Engineer: The target is a DUF2808 domain-containing protein from Cyanobacteriota: MSRVSLLPMRRTLGWSIAACLLVTTVFAPSAAADTRKTFCHLNVKTPVLKKTQNSAKCQFSQFQGNAYVVMYPASRSPLEFQFPVAQQGLTYQRANYEEGVKFTTPFLTLKVFWADPGTDRKF

The starting nanobody, numbered sequentially, is: QLQLVESGGGLVQAGGSMRLSCAASRNINNYLMGWHRQAPGKQRELVAKIGKGGTDYADSVKGRFTISRDNTKNTVYLQMNSLKVEDTAVYYCAALDLNTLQAYWGQGTQVTVSS

Analyst: All structures and binding outcomes here are computed predictions, not measurements.

Engineer: Is A94K, in CDR3, harmful or helpful?

Analyst: Very harmful, the prediction says. Binder Ala94 rests against target Phe107, and with lysine no reliable binding arrangement emerges. A long, charged side chain probably fits poorly beside that ring. The starting design remains the current lead.

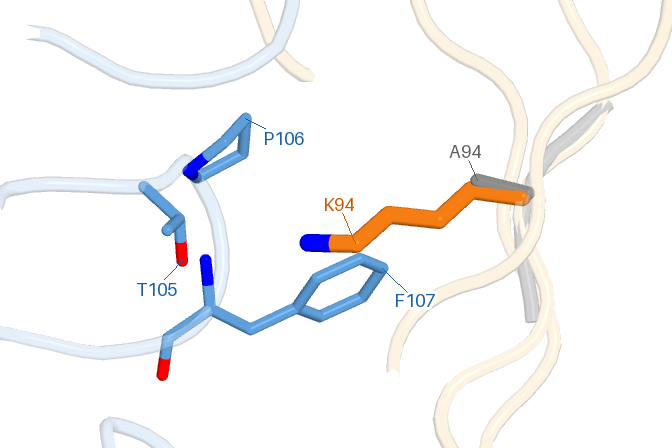
A94K laid onto the earlier pose, with the old side chain gray, the new one orange, and target Thr105, Pro106 and Phe107 blue. Each close-up shows one of several predicted models, with close polar atoms joined by dashes; the description keeps to bonds found in a majority of the models.

Engineer: Is the G51D variant going to bind the target worse?

Analyst: No, it is predicted to bind better, and becomes the current lead. In CDR2, Gly51 has no consistent contact, while aspartate just grazes target Thr46. A polar partner may suit that threonine, though so faint a contact explains little.

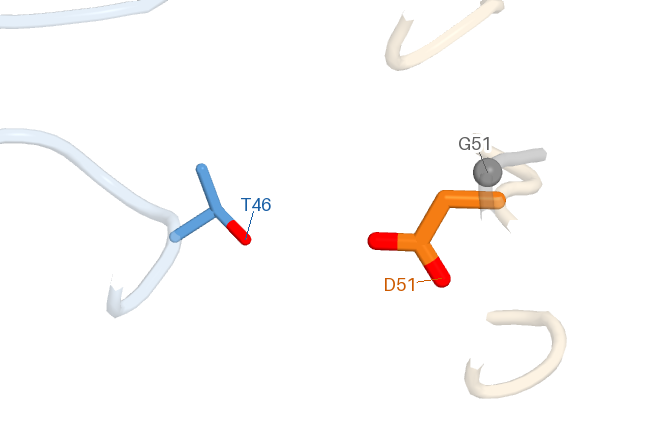
G51D beside target Thr46.

Engineer: How would you categorise the effect of T100M on affinity?

Analyst: Strongly affinity-reducing, by prediction. Thr100 in CDR3 only brushes target Leu79, yet the methionine design finds no convincing pose. That light contact doesn't account for the loss; perhaps threonine helps shape the loop.

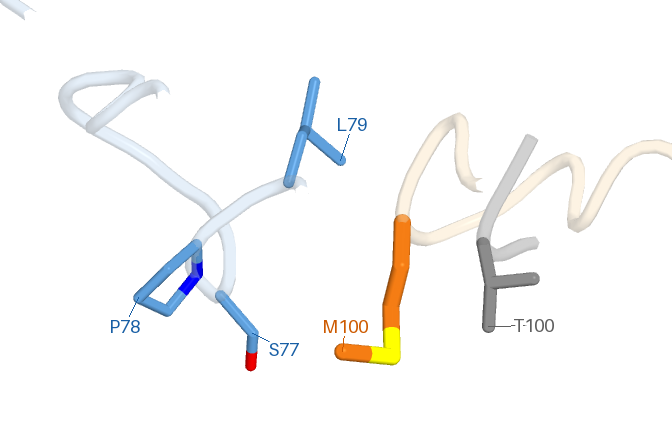
T100M laid onto the earlier pose, near target Ser77, Pro78 and Leu79.

Engineer: Would you expect A103E to destabilise the complex?

Analyst: No, I'd expect a much more stable complex, and the current lead takes this mutation. Ala103 in CDR3 touches target Phe107. Glutamate keeps that contact and also lies against target Thr105, hydrogen bonding to it. Its extra reach and polar tip plausibly explain the gain.

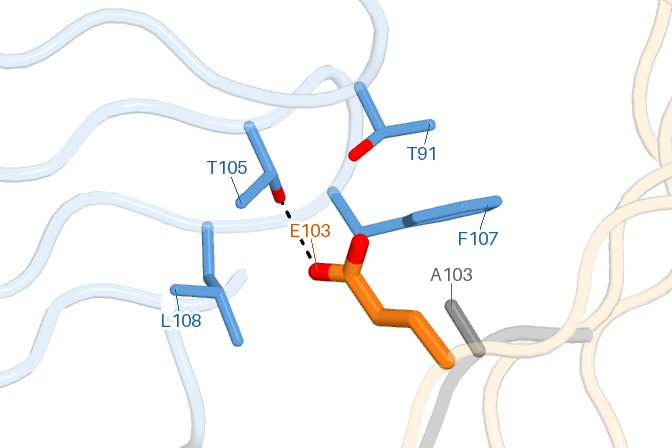
A103E with target Thr91, Thr105, Phe107 and Leu108.

Engineer: Does A94V help or harm?

Analyst: It harms predicted binding, so alanine stays. Valine still meets target Phe107, but binder Trp105 loses that ring and binder Leu98 leaves target Leu49. New contacts with target Leu90 and Pro47 apparently don't compensate. The branched side chain may nudge the interface out of place.

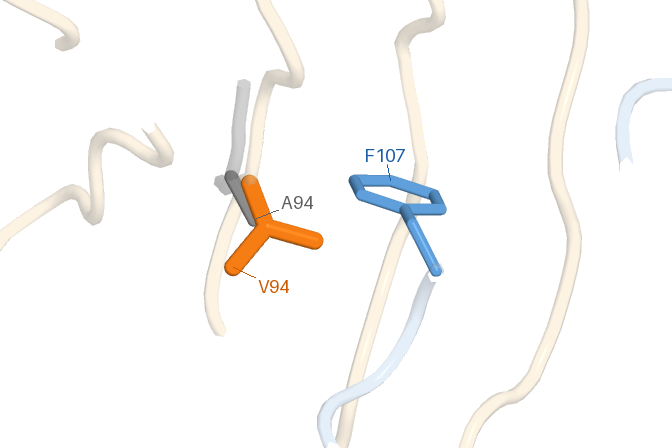
A94V beside target Phe107.

Engineer: Will the K52L design bind worse?

Analyst: Yes, far worse, as modelled. Lys52 in CDR2 lies against target Val48. With leucine the nanobody sits differently, and this residue meets target Leu42, Thr52, Asn54, Arg76 and Leu79, with a backbone hydrogen bond to Asn54. Those contacts belong to another pose, so they don't simply add to the old interface.

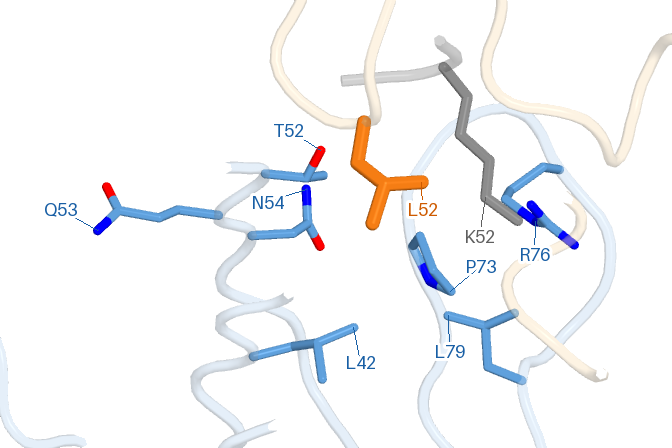
K52L with the old binder laid onto the new pose, near target Leu42, Thr52, Asn54, Arg76 and Leu79.

Engineer: Is G53S affinity-enhancing, reducing or neutral?

Analyst: Affinity-reducing, in the prediction. Gly53 in CDR2 skims target Pro47 and Val48. Serine settles against Val48 and binder Leu32 gains Pro47, but binder Asp51 loses a hydrogen bond that it makes to target Thr46 in the current lead. Binder Trp105 also leaves target Phe107. The loop may need glycine's flexibility or small size.

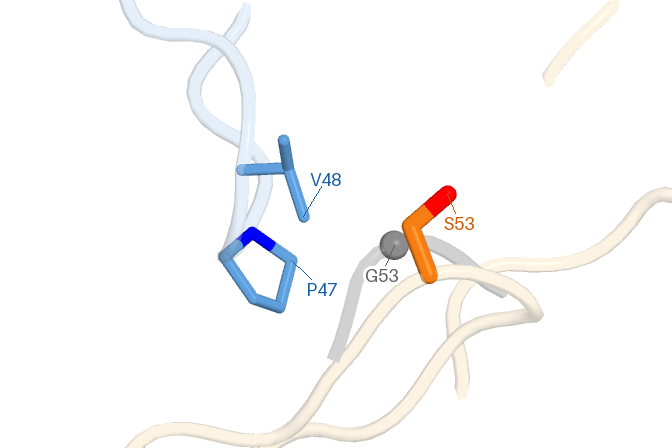
G53S beside target Pro47 and Val48.

Engineer: Would N99G destabilise the complex?

Analyst: Yes, severe destabilisation is expected. Asn99 in CDR3 hydrogen bonds through its backbone to target Arg76, and the glycine design has no dependable pose. Glycine could make the same bond, so asparagine may matter for holding the loop in position.

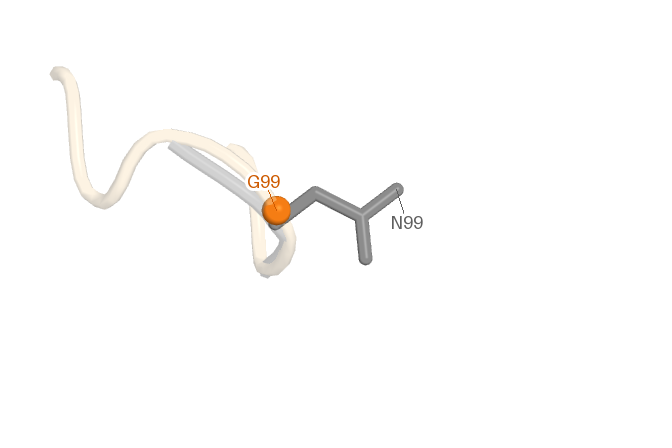
N99G laid onto the earlier pose.

Engineer: Is A94W helpful or harmful?

Analyst: Very harmful, going by the prediction. Binder Ala94 sits against target Phe107, whereas tryptophan leaves the nanobody without a credible placement. There is probably too little room for its double ring.

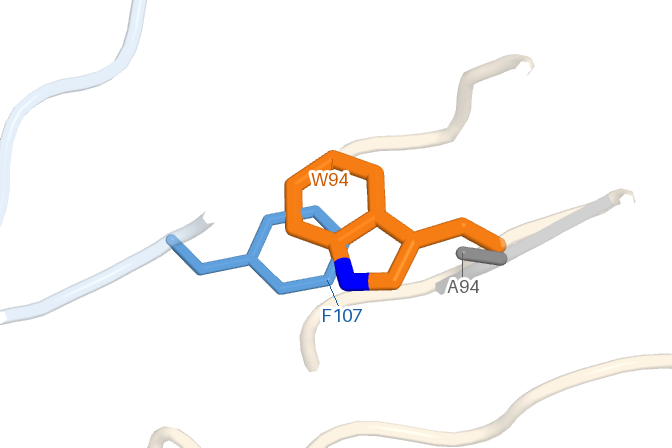
A94W laid onto the earlier pose, beside target Phe107.

Engineer: Is L32A going to weaken binding?

Analyst: No, predicted binding improves, and this becomes the current lead. In CDR1, alanine touches target Thr46 and Phe107 just as leucine does. Binder Lys49 gains a hydrogen bond to the backbone of target Pro106 and contact with Phe107, although binder Trp105 loses that ring. The smaller side chain may let its neighbours settle closer.

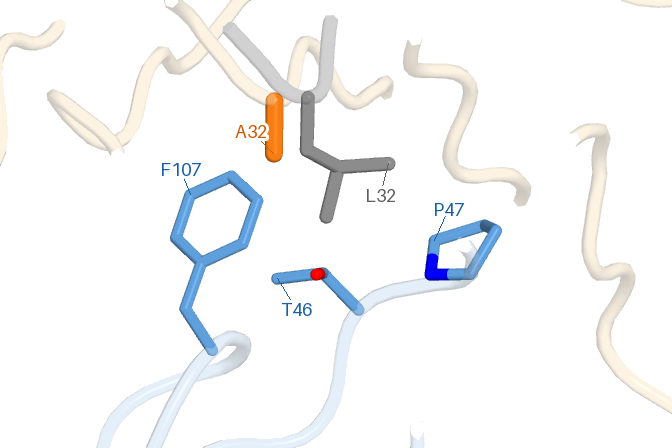
L32A with target Thr46, Pro47 and Phe107.

Engineer: Categorise A32W, at the same position.

Analyst: Sharply affinity-reducing, as computed. Tryptophan keeps target Thr46 and Phe107 and adds target Lys45. However, binder Lys49 loses Phe107 and its hydrogen bonds to the target backbone at Lys45 and Pro106. Bulk here seems to crowd out a useful neighbour.

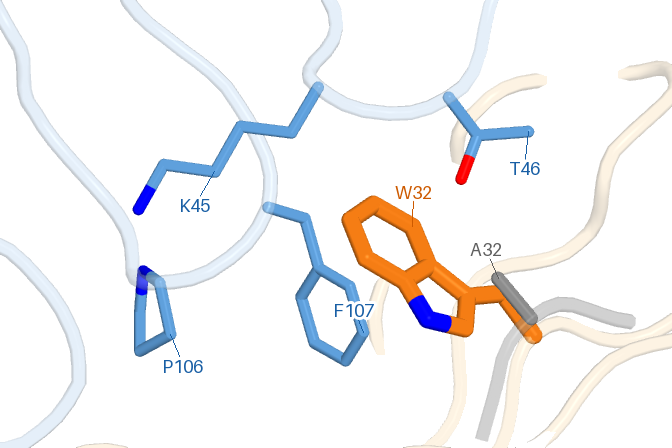
A32W with target Lys45, Thr46, Pro106 and Phe107.

Engineer: Would you expect a less stable complex with D51L?

Analyst: Yes, I'd expect a far less stable one. In the current lead, binder Asp51 nestles against target Pro47 and Val48, hydrogen bonding to target Thr46 and the Val48 backbone. Leucine touches Thr46, but its side chain can make neither bond. Binder Ala32 also loses its contacts, and binder Lys49 its bond to target Pro106, despite a new bond from binder Gln43 to target Gln93.

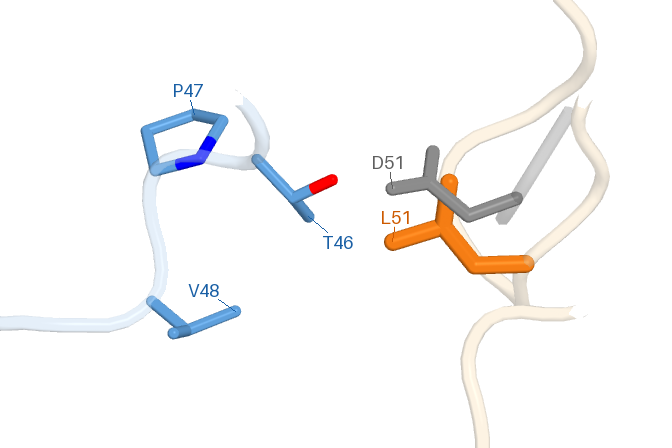
D51L with target Thr46, Pro47 and Val48.

Engineer: Harmful or helpful: G53F?

Analyst: Very harmful to modelled binding. Phenylalanine presses on target Val48, which glycine only skims, while binder Lys52 loses it. Binder Lys49 gains target Pro47 but gives up target Pro106 and Phe107. As with serine, adding a side chain appears to disturb the surrounding contacts.

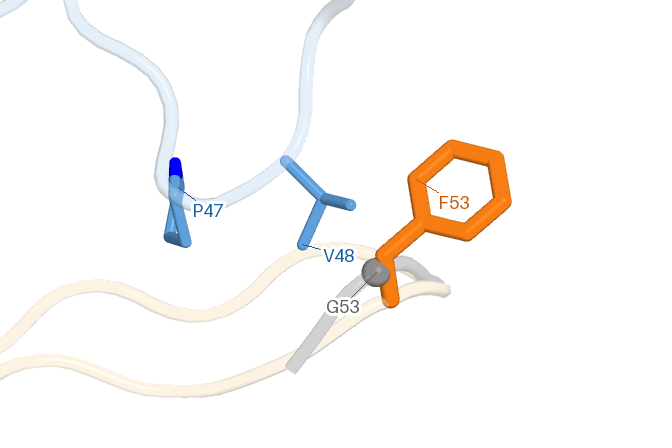
G53F beside target Pro47 and Val48.

Engineer: With Ala32 now in the binder, will A94W bind worse?

Analyst: Yes, again far worse by prediction. This time there is a pose, with tryptophan touching target Phe107 as alanine does. But binder Ala32 and Lys49 lose that ring, and binder Glu103 loses its hydrogen bond to target Thr105. Gains at target Gln93, Pro106 and Pro47 don't seem to offset the likely crowding.

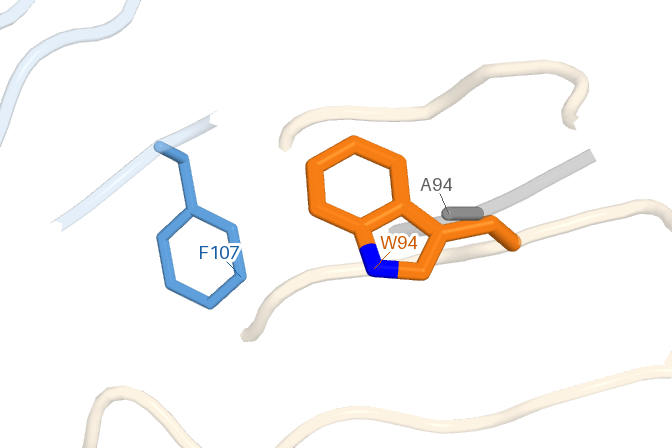
A94W beside target Phe107.

Engineer: Which affinity category does D51S fall into?

Analyst: Predicted affinity-reducing. Serine merely grazes target Thr46, lacking aspartate's hydrogen bonds and its contacts with target Pro47 and Val48. Binder Ala32 loses Thr46, and binder Lys49 its bonds to the target backbone. Polarity alone seems insufficient; aspartate's reach or charge probably matters.

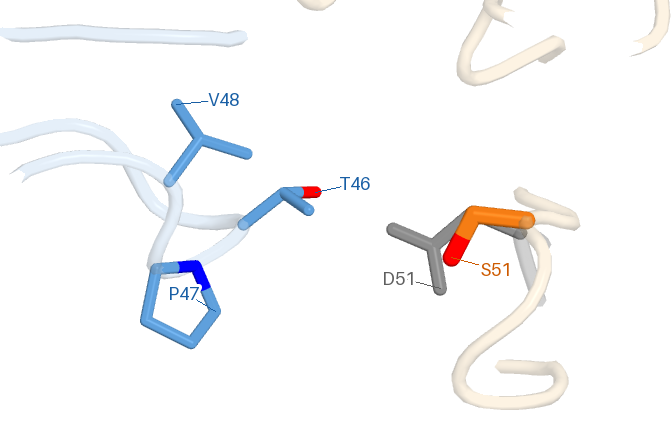
D51S with target Thr46, Pro47 and Val48.

Engineer: Is A95E likely to destabilise the complex?

Analyst: Yes, the computed complex is less stable. Alanine and glutamate at this CDR3 position both scarcely reach target Phe107, and binder His36 gains contact with that ring. The contacts don't explain the decline.

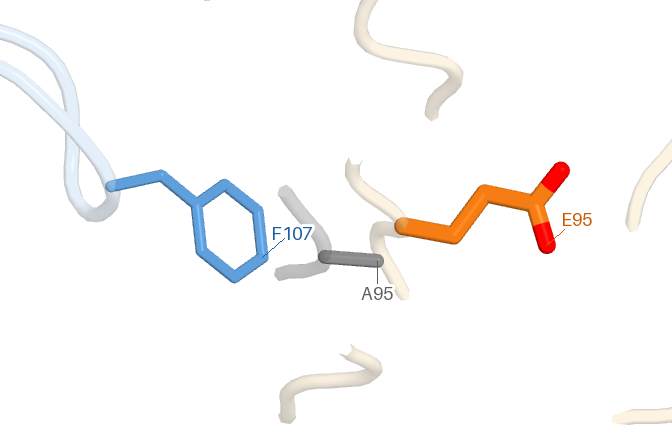
A95E beside target Phe107.

Engineer: Does N99V harm or help?

Analyst: It is predicted to harm greatly. Binder Asn99 has its backbone bond to target Arg76, while valine yields no trustworthy pose. With both flexible glycine and branched valine faring badly, the loop may depend on asparagine's particular shape or polarity.

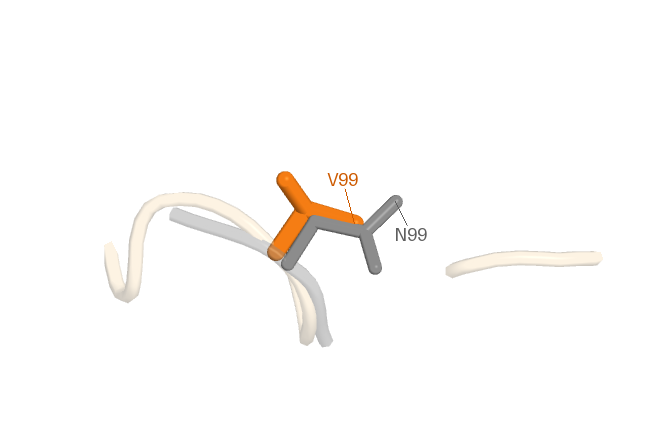
N99V laid onto the earlier pose.

Engineer: Is the L98K design going to bind worse?

Analyst: Yes, much worse, in the prediction. Leu98 in CDR3 lies against target Val48 and Leu49. Lysine makes no lasting contact, and binder Lys52 loses Val48 too, though binder Lys49 gains target Pro47. This hydrophobic patch probably has little to offer a charged group.

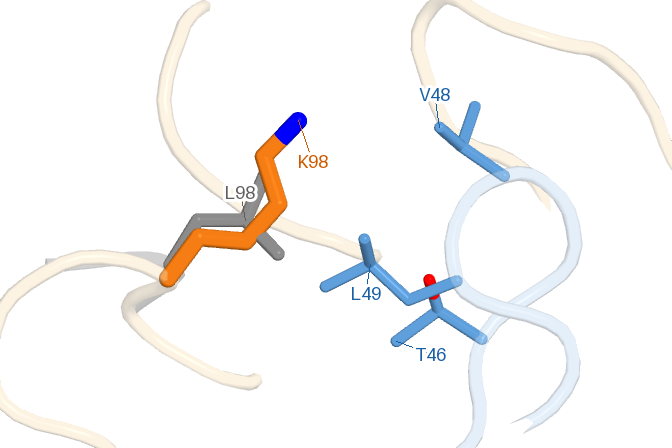
L98K with target Thr46, Val48 and Leu49.

Engineer: Which design is best overall?

Analyst: The one carrying L32A, G51D and A103E. It is predicted to bind far better than the start, with a confidently modelled interface: QLQLVESGGGLVQAGGSMRLSCAASRNINNYAMGWHRQAPGKQRELVAKIDKGGTDYADSVKGRFTISRDNTKNTVYLQMNSLKVEDTAVYYCAALDLNTLQEYWGQGTQVTVSS

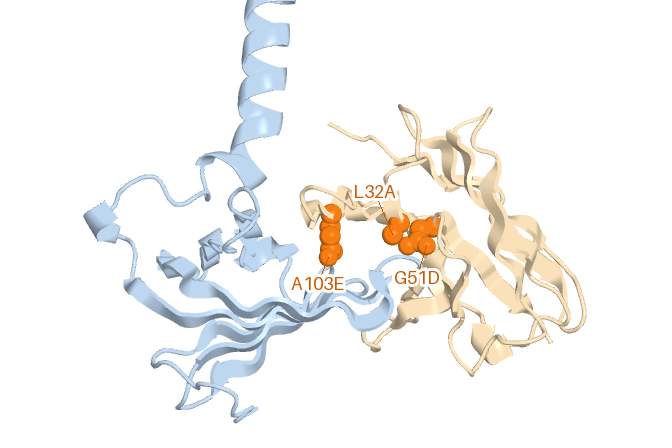
The whole final complex, with the target pale blue, the binder pale orange, and the L32A, G51D and A103E side chains as orange spheres.

Engineer: What does this target want from a binder?

Analyst: The predictions favor a close fit around target Phe107, with small alanines at binder positions 32 and 94, alongside binder Leu96 and Lys49. They favor acidic side chains that reach the target's threonines: binder Asp51 for Thr46 and binder Glu103 for Thr105. Binder Lys49 adds hydrogen bonds to the target backbone. Near target Val48 and Leu49, they prefer the binder's hydrophobic Leu98, with Lys52 and Gly53 retained.

Other modelled contacts are untested by mutation. Binder Leu101 covers target Val44, Leu79 and Phe81, and binder Gln102 bonds to the backbone of target Glu80. In the binder's framework, His36 and Trp105 meet target Pro106, and Arg44 meets target Leu90.

The predictions argue against bulk at binder positions 32, 53 and 94, glutamate at 95, lysine at 98, and the replacements tried for Asn99 and Thr100. They also disfavor a larger side chain that gains a contact of its own while costing its neighbours their hydrogen bonds.